A tyrosine on a loop of the target, a CobW C-terminal domain-containing protein from Pseudomonas, is touched by both chains of the starting antibody Fv. Nearby, a target helix offers hydrophobic and polar side chains. All structures and binding outcomes here are computed, not measured.

Target sequence: MSKAPSVDRISSLVLRTEQALDLDRLSEFMNELLEDHGKQLLRYKGVLSVIDEPRRMVFQGVLKLYGFDWDSEWAEGEVRESVMVFIADDLPEEKIRQGFERMLAG

Starting design: VH: QVQLVQSGAEVKKPGSSVKVSCKASGYTSAVYSIHWVRQAPGQGLEWMGIIDTYYGETYYNQRFKGRVTITADESTSTAYMELSSLRSEDTAVYYCARQAIFNFYIDYWGQGTLVTVSS VL: DIVMTQTPLSLSVTPGQPASISCRSSQSLARSKSFTLLHWYLQKPGQSPQLLIYKVSNRASGVPDRFSGSGSGTDFTLKISRVEAEDVGVYYCMQSLQAPPTFGQGTKLEIK

Computed backbone of the complex, before any changes:
């Protein structure tokens, strides 16, 4: 892959959950995904609802992970939804979704 | 197996610059971060900065503000650390060290590069 | 910056005896109860540091079970149940909760 992939092959995978995330399990899932598919990824980022944390956690790159850019607090009554977006060349979406579900089930 | 191989020892004069290389090889993912850490003779470990090979973002310890530059060449799997305006107190062993992006700890270290700054 | 303070800075141990090293941080290292970003490294004489324990209590691959880590919040301990000659070197704790990551001063372990 010496060139950017064509727009026709680029796809997005969006993972969503309202279940508050355990950071240990999330980290394992993400490291496996990046180990298996990191060369296919063009971009990844997430806005997360974390167990026992009233603020949104944003992740993207090393700076976000070390300091975790805390965004605004979740509003009272707001549905707290984690969203992770992966833009990539040819991901095995169903396999990745299954891994995500396993991470959530614990 | 993952290996980080650094360039050889250097002797430099005060006021000059040094550029140390760190080549990653083995069964590494394409996405990781490289830390640079130094150790003056008989002293502890001092963190200098990091580069995220995926987004190319860098963060530097403010102690080195303006003197350290960290870069990476994806095509050769090599990271570089350049320290400018060298002083005698910059004499140290300089290590590169690897972190998988979502690990929050360093898991592999290079062998170290001795930089001696003397007149 | 988060300050990491190790005690003792040096210890001399008879082979087969236990050793204990304390690390205290200037602020909590927990993101959550199960996600505390305190790690231990061993630097053997003439070698690069190597990962010993990550996230308080997890042994890195190949690390013998005589090494254990414990603690929470700001107070952490590395224990060696029976010190062997190969355990000599300098032990460092490290926090990775905030940039810049910071190390303790190091604890030099010697065989008596």
């Amino acid at each position: 892959m010496s060139k950017a992939p064509s727009v026709d092959r680029i796809s997005s995978l969006v993972l969503r959950t309202e279940q508050a995330l355990d950071l240990d399990r999330l980290s394992e899932f993400m490291n496996e995904l990046l180990e298996d598919h990191g060369k296919q990824l063009l971009r990844y980022k997430g806005v997360l609802s974390v167990i026992d944390e009233p603020r949104r956690m944003v992740f993207q790159g090393v700076l976000k992970l070390y300091g975790f850019d805390w965004d605004s607090e979740w509003a009272e009554g707001e549905v707290r939804e984690s969203v992770m977006v992966f833009i990539a060349d040819d991901l095995p979406e169903e396999k990745i979704r299954q891994g995500f579900e396993r991470m959530l089930a614990g | 197996q993952v290996q980080l191989v650094q360039s050889g020892a250097e002797v430099k004069k005060p006021g000059s610059s040094v550029k140390v290389s760190c080549k990653a090889s083995g069964y590494t993912s394409a996405v990781y971060s490289i830390h640079w850490v130094r150790q003056a003779p008989g002293q502890g470990l001092e963190w200098m900065g990091i580069i995220d090979t995926y987004y190319g973002e860098t963060y530097y310890n403010q102690r080195f503000k303006g003197r350290v530059t960290i870069t990476a060449d994806e095509s050769t799997s090599t990271a570089y650390m350049e320290l400018s305006s060298l002083r005698s107190e910059d004499t140290a062993v300089y290590y590169c060290a690897r972190q998988a992006i979502f690990n929050f700890y360093i898991d592999y270290w290079g062998q170290g590069t001795l930089v001696t700054v003397s007149s | 910056d988060i300050v990491m303070t190790q005690t003792p800075l040096s210890l001399s141990v008879t082979p087969g005896q236990p050793a204990s090293i304390s690390c205290r941080s200037s602020q909590s290292l927990a993101r959550s109860k199960s996600f505390t970003l305190l790690h231990w490294y061993l630097q053997k004489p003439g070698q690069s540091p190597q990962l010993l324990i990550y996230k308080v209590s997890n042994r890195a691959s190949g690390v013998p079970d005589r090494f254990s880590g414990s603690g929470s919040g700001t107070d952490f301990t590395l224990k060696i149940s029976r010190v062997e000659a190969e355990d000599v070197g300098v032990y460092y704790c490290m926090q990775s909760l905030q940039a810049p990551p910071t190390f303790g001063q190091g604890t030099k372990l010697e065989i008596k």

Antibody residues are marked HC (heavy chain) or LC (light chain) and numbered sequentially along each chain. Unmarked residues belong to the target. Each variant is built on and compared with the baseline, the best design so far, and only improvements are carried forward.

What is the expected binding outcome of HC Ile50→Leu?

Result: Probably unchanged binding. In CDR-H2, isoleucine has no steady target contact, while leucine reaches Leu65. Neighboring contacts rearrange, and the LC Gln98 backbone gains a hydrogen bond to Tyr66, without a net benefit.

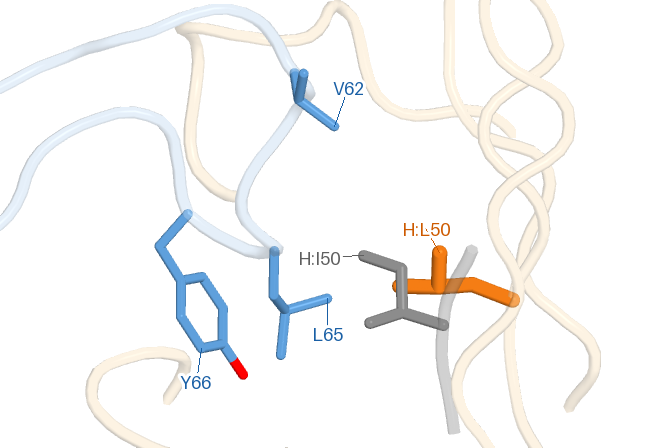
HC Ile50→Leu near Val62, Leu65 and Tyr66, with the old side chain gray, the new one orange and target residues blue. In every panel, a dashed line is a polar contact in that particular model; some don't hold up in repeat predictions, and the text doesn't count them.

Is HC Asn103→Leu likely to strengthen binding?

Result: No, it probably weakens it. This CDR-H3 asparagine hydrogen-bonds to Asn31 on the helix, which a leucine side chain cannot do. That explanation is tentative, because the variant cannot be placed reliably on the target.

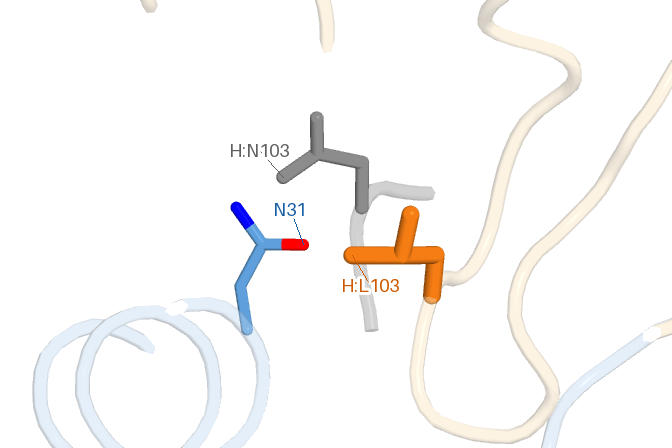
HC Asn103→Leu beside target Asn31.

Does HC Ile101→Pro tend to improve or spoil predicted binding?

Result: It seems to do neither. Both residues rest against Leu34, suggesting that this CDR-H3 position accepts either nonpolar shape.

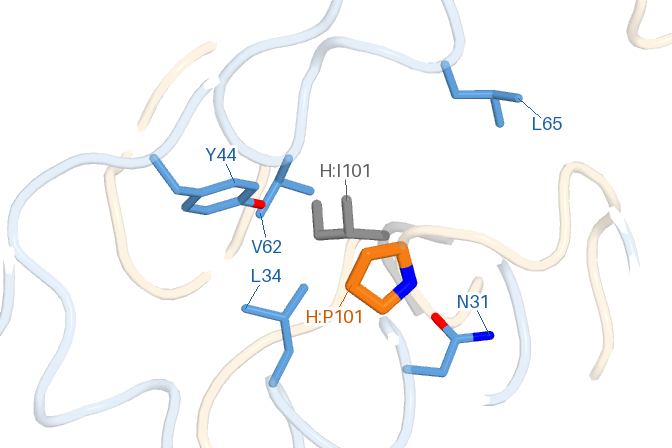
HC Ile101→Pro with target Asn31, Leu34 and Tyr44.

What is the expected outcome of LC Ser96→Tyr?

Result: Probably unchanged binding. The CDR-L3 serine touches Tyr66, whereas tyrosine finds no lasting partner. A new contact between LC Phe35 and Phe68 may offset the loss.

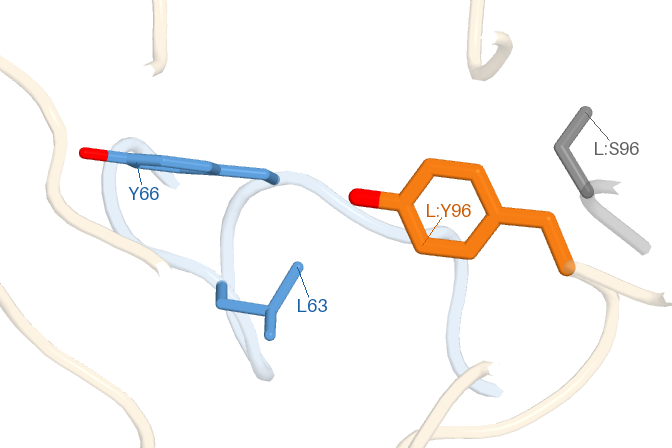
LC Ser96→Tyr with target Leu63 and Tyr66.

Is HC Phe104→Pro likely to strengthen binding?

Result: Yes, likely, and it becomes the baseline. This CDR-H3 position trades contact with Phe68 for Tyr66, which LC Ser96 releases. HC Gln99 gains a hydrogen bond to the Leu65 backbone, HC Ile101 forms a backbone-to-backbone bond with Gly67, and HC Phe102 also meets Gly67. Proline's restricted backbone may shape CDR-H3 to fit the target loop.

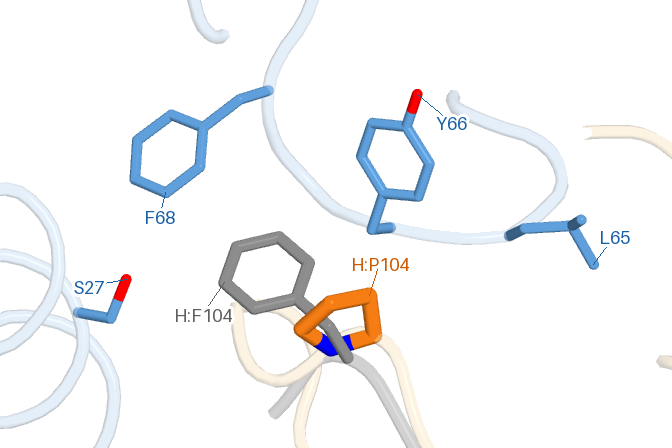
HC Phe104→Pro with target Leu65, Tyr66 and Phe68.

Does LC Leu37→Arg tend to improve or spoil predicted binding?

Result: It tends to spoil it. The CDR-L1 leucine makes no steady target contact, and arginine only grazes Tyr66, Phe68 and Trp70. LC Arg31 loses a salt bridge to Asp69, perhaps unsettled by another positive charge beside this aromatic patch.

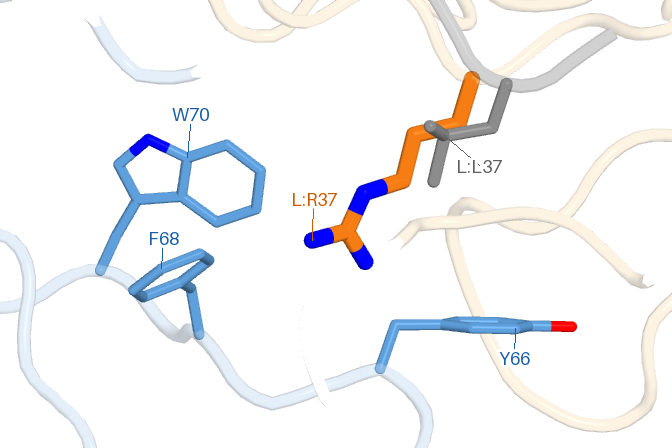
LC Leu37→Arg with target Tyr66, Phe68 and Trp70.

What is the expected binding outcome of HC Phe102→Leu?

Result: Probably greatly diminished binding. This CDR-H3 phenylalanine lies between the helix (Ser27, Met30, Asn31, Leu34) and the aromatics Tyr44, Phe59 and Phe68. Leucine keeps Ser27, Met30 and Phe59 and adds Leu26 and Leu65, but the pose shifts and backbone hydrogen bonds to Ser27 and Asn31 vanish, as does the bond from HC Ile101 to Gly67. The larger, flat ring appears to anchor the loop.

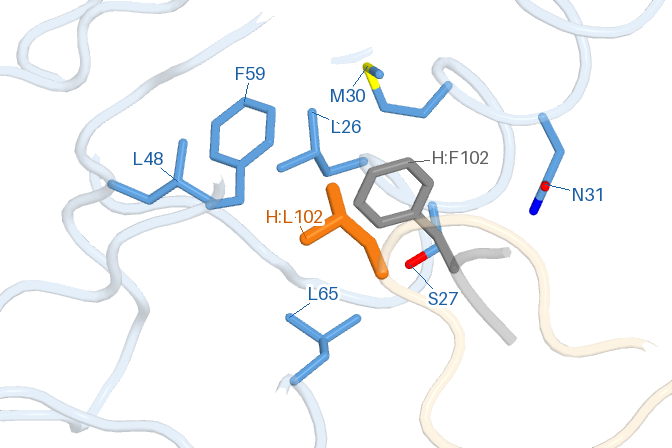
HC Phe102→Leu with target Leu26, Ser27, Met30, Phe59 and Leu65.

Is HC Gln99→Met likely to strengthen binding?

Result: No, it probably weakens it sharply. Methionine touches Leu65 but cannot make the CDR-H3 glutamine's hydrogen bond to that residue's backbone. LC Phe35 also loses Tyr66 and Trp70, although LC Arg31 gains contacts. Since the two side chains are similar in size, the amide seems to be what matters.

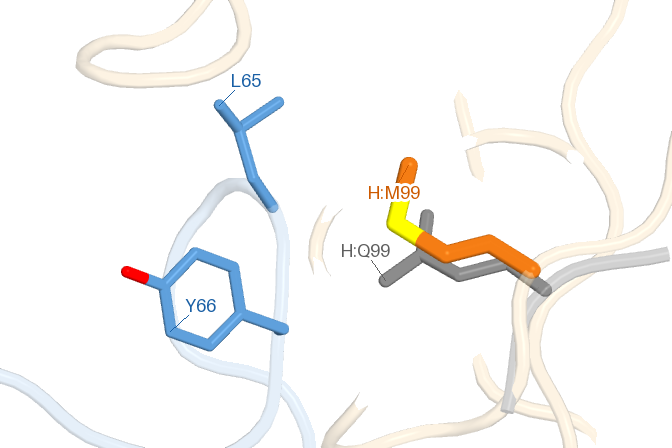
HC Gln99→Met with target Leu65 and Tyr66.

Does HC Ser29→Asn tend to improve or spoil predicted binding?

Result: It tends to improve it greatly, and the mutation joins the baseline. The CDR-H1 serine leans on Glu35. Asparagine instead hydrogen-bonds to the Asp36 backbone, while its own backbone bonds to those of Gly38 and Lys39. HC Ala30 and HC Val31 add backbone bonds to Glu35 and Leu34, respectively. The longer amide may seat the loop against the helix end, where backbone groups are available for pairing.

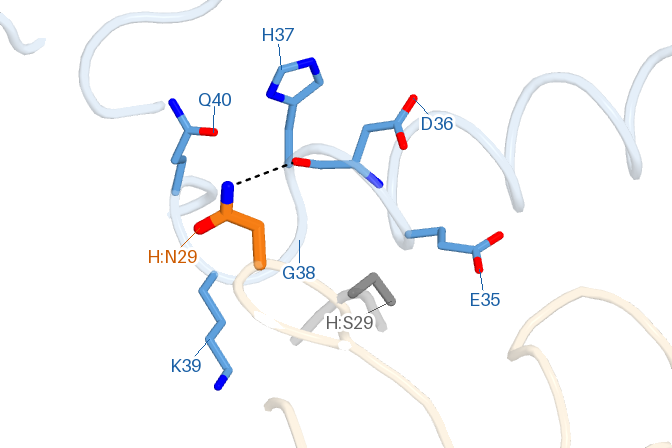
HC Ser29→Asn with target Glu35, Asp36, Gly38 and Lys39, the old binder overlaid on the new pose.

What is the expected outcome of LC Arg31→Phe?

Result: Probably improved binding, giving a new baseline. In CDR-L1, arginine lies against Trp70. Phenylalanine reaches Leu23, Tyr66 and Phe68 as well, and its backbone hydrogen-bonds to Trp70. A ring plausibly suits this hydrophobic patch well enough to outweigh losses elsewhere, including the contact of LC Phe35 with Trp70.

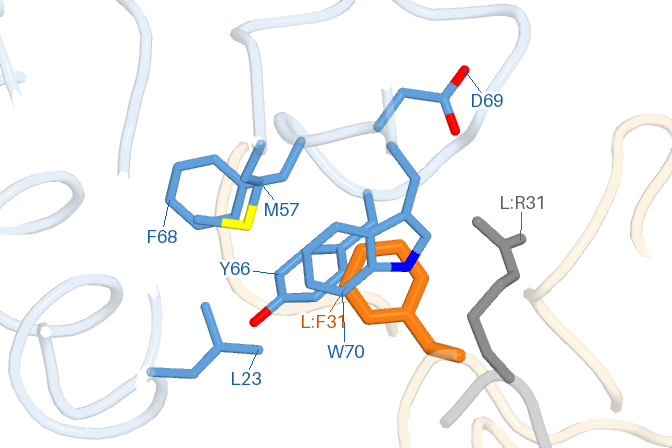
LC Arg31→Phe with target Leu23, Tyr66, Phe68 and Trp70.

Is HC Tyr59→Val likely to strengthen binding?

Result: No, it probably weakens it. The CDR-H2 tyrosine covers Leu63, whereas valine only brushes Lys64. Contacts from HC Ile50, HC Phe102 and LC Ala99 also drop away. Valine may be too short to support this edge of the interface.

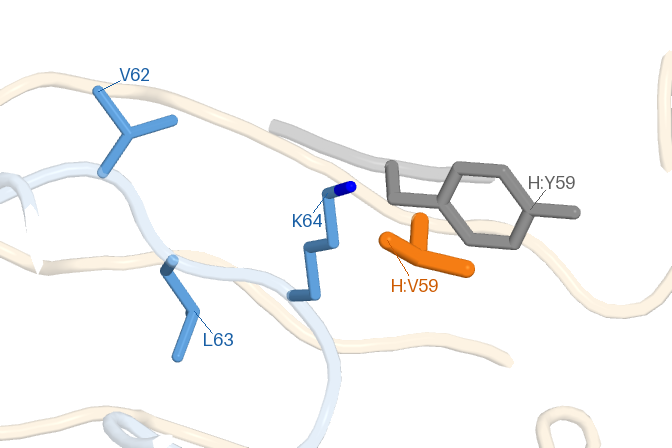
HC Tyr59→Val with target Val62, Leu63 and Lys64.

Does HC Tyr54→Thr tend to improve or spoil predicted binding?

Result: It seems to do neither. The CDR-H2 tyrosine sits against Lys39 and hydrogen-bonds to its backbone, while threonine just skims Tyr44. The contacts do not explain why this loss is tolerated.

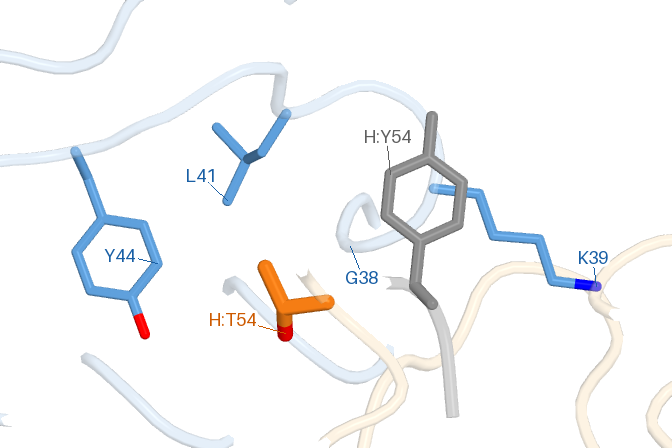
HC Tyr54→Thr with target Lys39, Leu41 and Tyr44.

What is the expected binding outcome of LC Leu97→Ser?

Result: Probably unchanged binding. The CDR-L3 leucine scarcely reaches Lys64 and serine has no steady contact, so there is apparently little to lose.

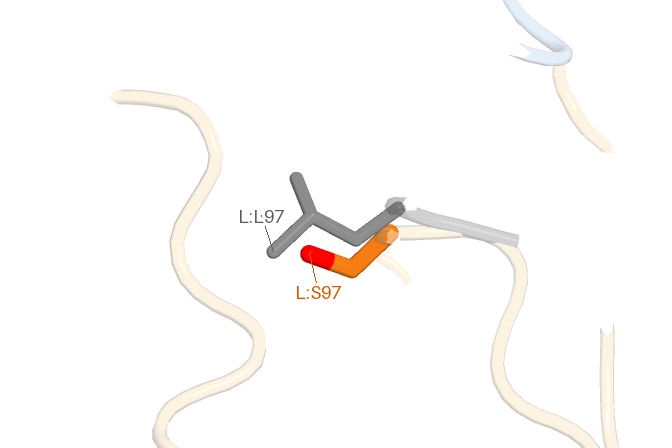
LC Leu97→Ser, with no target residue close enough to draw.

Is HC Asp52→Asn likely to strengthen binding?

Result: No, it is probably neutral. Both side chains make only glancing contact with Val62, suggesting that charge matters little at this CDR-H2 position.

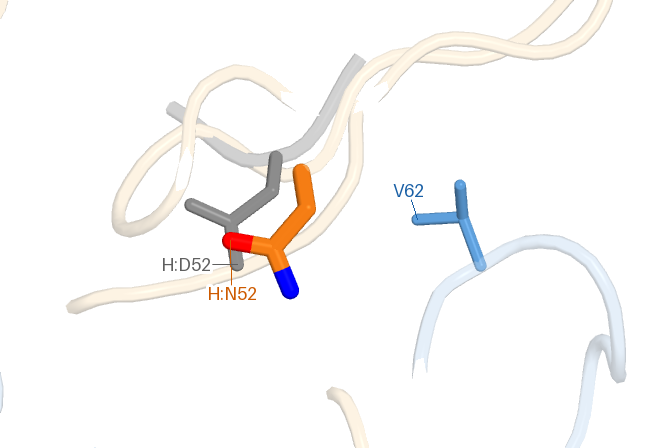
HC Asp52→Asn beside target Val62.

Does HC Arg98→Leu tend to improve or spoil predicted binding?

Result: It tends to spoil it severely. Arginine, at the base of CDR-H3, forms a salt bridge with Glu35. Leucine has no steady target contact, and HC Glu57 loses Val62. The missing charge pair is the likeliest cause.

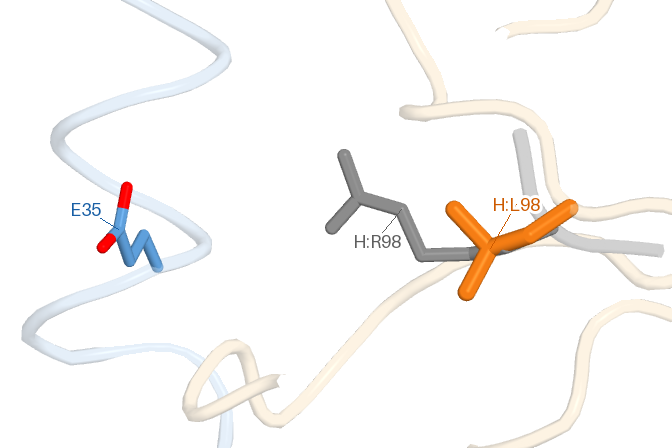
HC Arg98→Leu beside target Glu35.

What is the expected outcome of HC Ile50→Ala?

Result: Probably greatly diminished binding. In this baseline, isoleucine presses on Val62, while alanine hardly reaches Leu65. Despite some gains elsewhere, HC Glu57 loses Val62, HC Tyr59 loses Leu63 and HC Phe102 loses Ser27. Since leucine is tolerated in the starting design, the position seems to need hydrophobic bulk more than one exact shape.

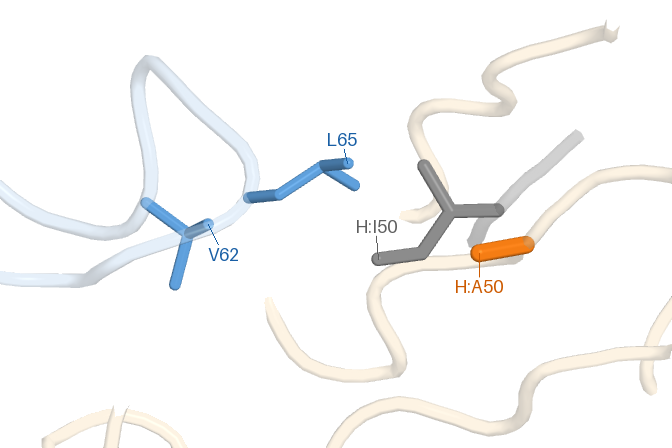
HC Ile50→Ala with target Val62 and Leu65.

The best design overall carries HC Ser29→Asn + HC Phe104→Pro + LC Arg31→Phe. It is predicted to bind far better than the start, with a confidently modelled interface.

Final design: VH: QVQLVQSGAEVKKPGSSVKVSCKASGYTNAVYSIHWVRQAPGQGLEWMGIIDTYYGETYYNQRFKGRVTITADESTSTAYMELSSLRSEDTAVYYCARQAIFNPYIDYWGQGTLVTVSS VL: DIVMTQTPLSLSVTPGQPASISCRSSQSLAFSKSFTLLHWYLQKPGQSPQLLIYKVSNRASGVPDRFSGSGSGTDFTLKISRVEAEDVGVYYCMQSLQAPPTFGQGTKLEIK

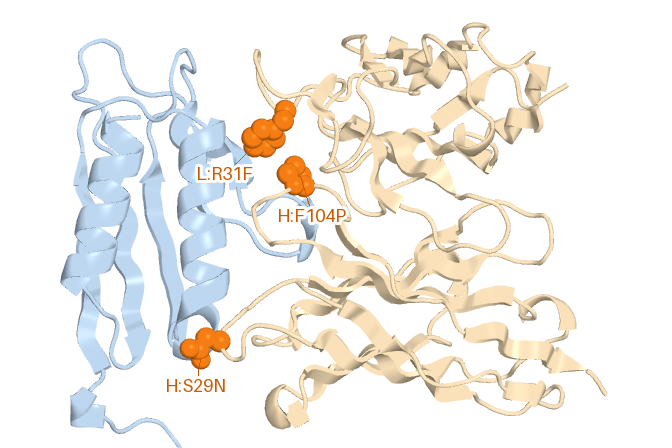
The final complex, with the target pale blue, the binder pale orange and the mutated side chains as orange spheres.

Against this target, the predictions favor an aromatic anchor at HC Phe102, between the helix and the strands, and another ring at LC Phe31 for the patch around Phe68 and Trp70. Along the helix they favor polar partners: HC Asn29 for the backbone at its end, HC Asn103 for Asn31 and positively charged HC Arg98 for Glu35. The stretch from Val62 to Gly67 is best met by an amide at HC Gln99, a constraining ring at HC Pro104 and bulk at HC Ile50 and HC Tyr59.

The predictions tolerate the mutations tried at HC Asp52, HC Tyr54, HC Ile101, LC Ser96 and LC Leu97. They disfavor shrinking HC Phe102, HC Ile50 or HC Tyr59, replacing LC Leu37 with arginine, and exchanging the polar groups of HC Arg98, HC Gln99 or HC Asn103 for hydrophobic ones.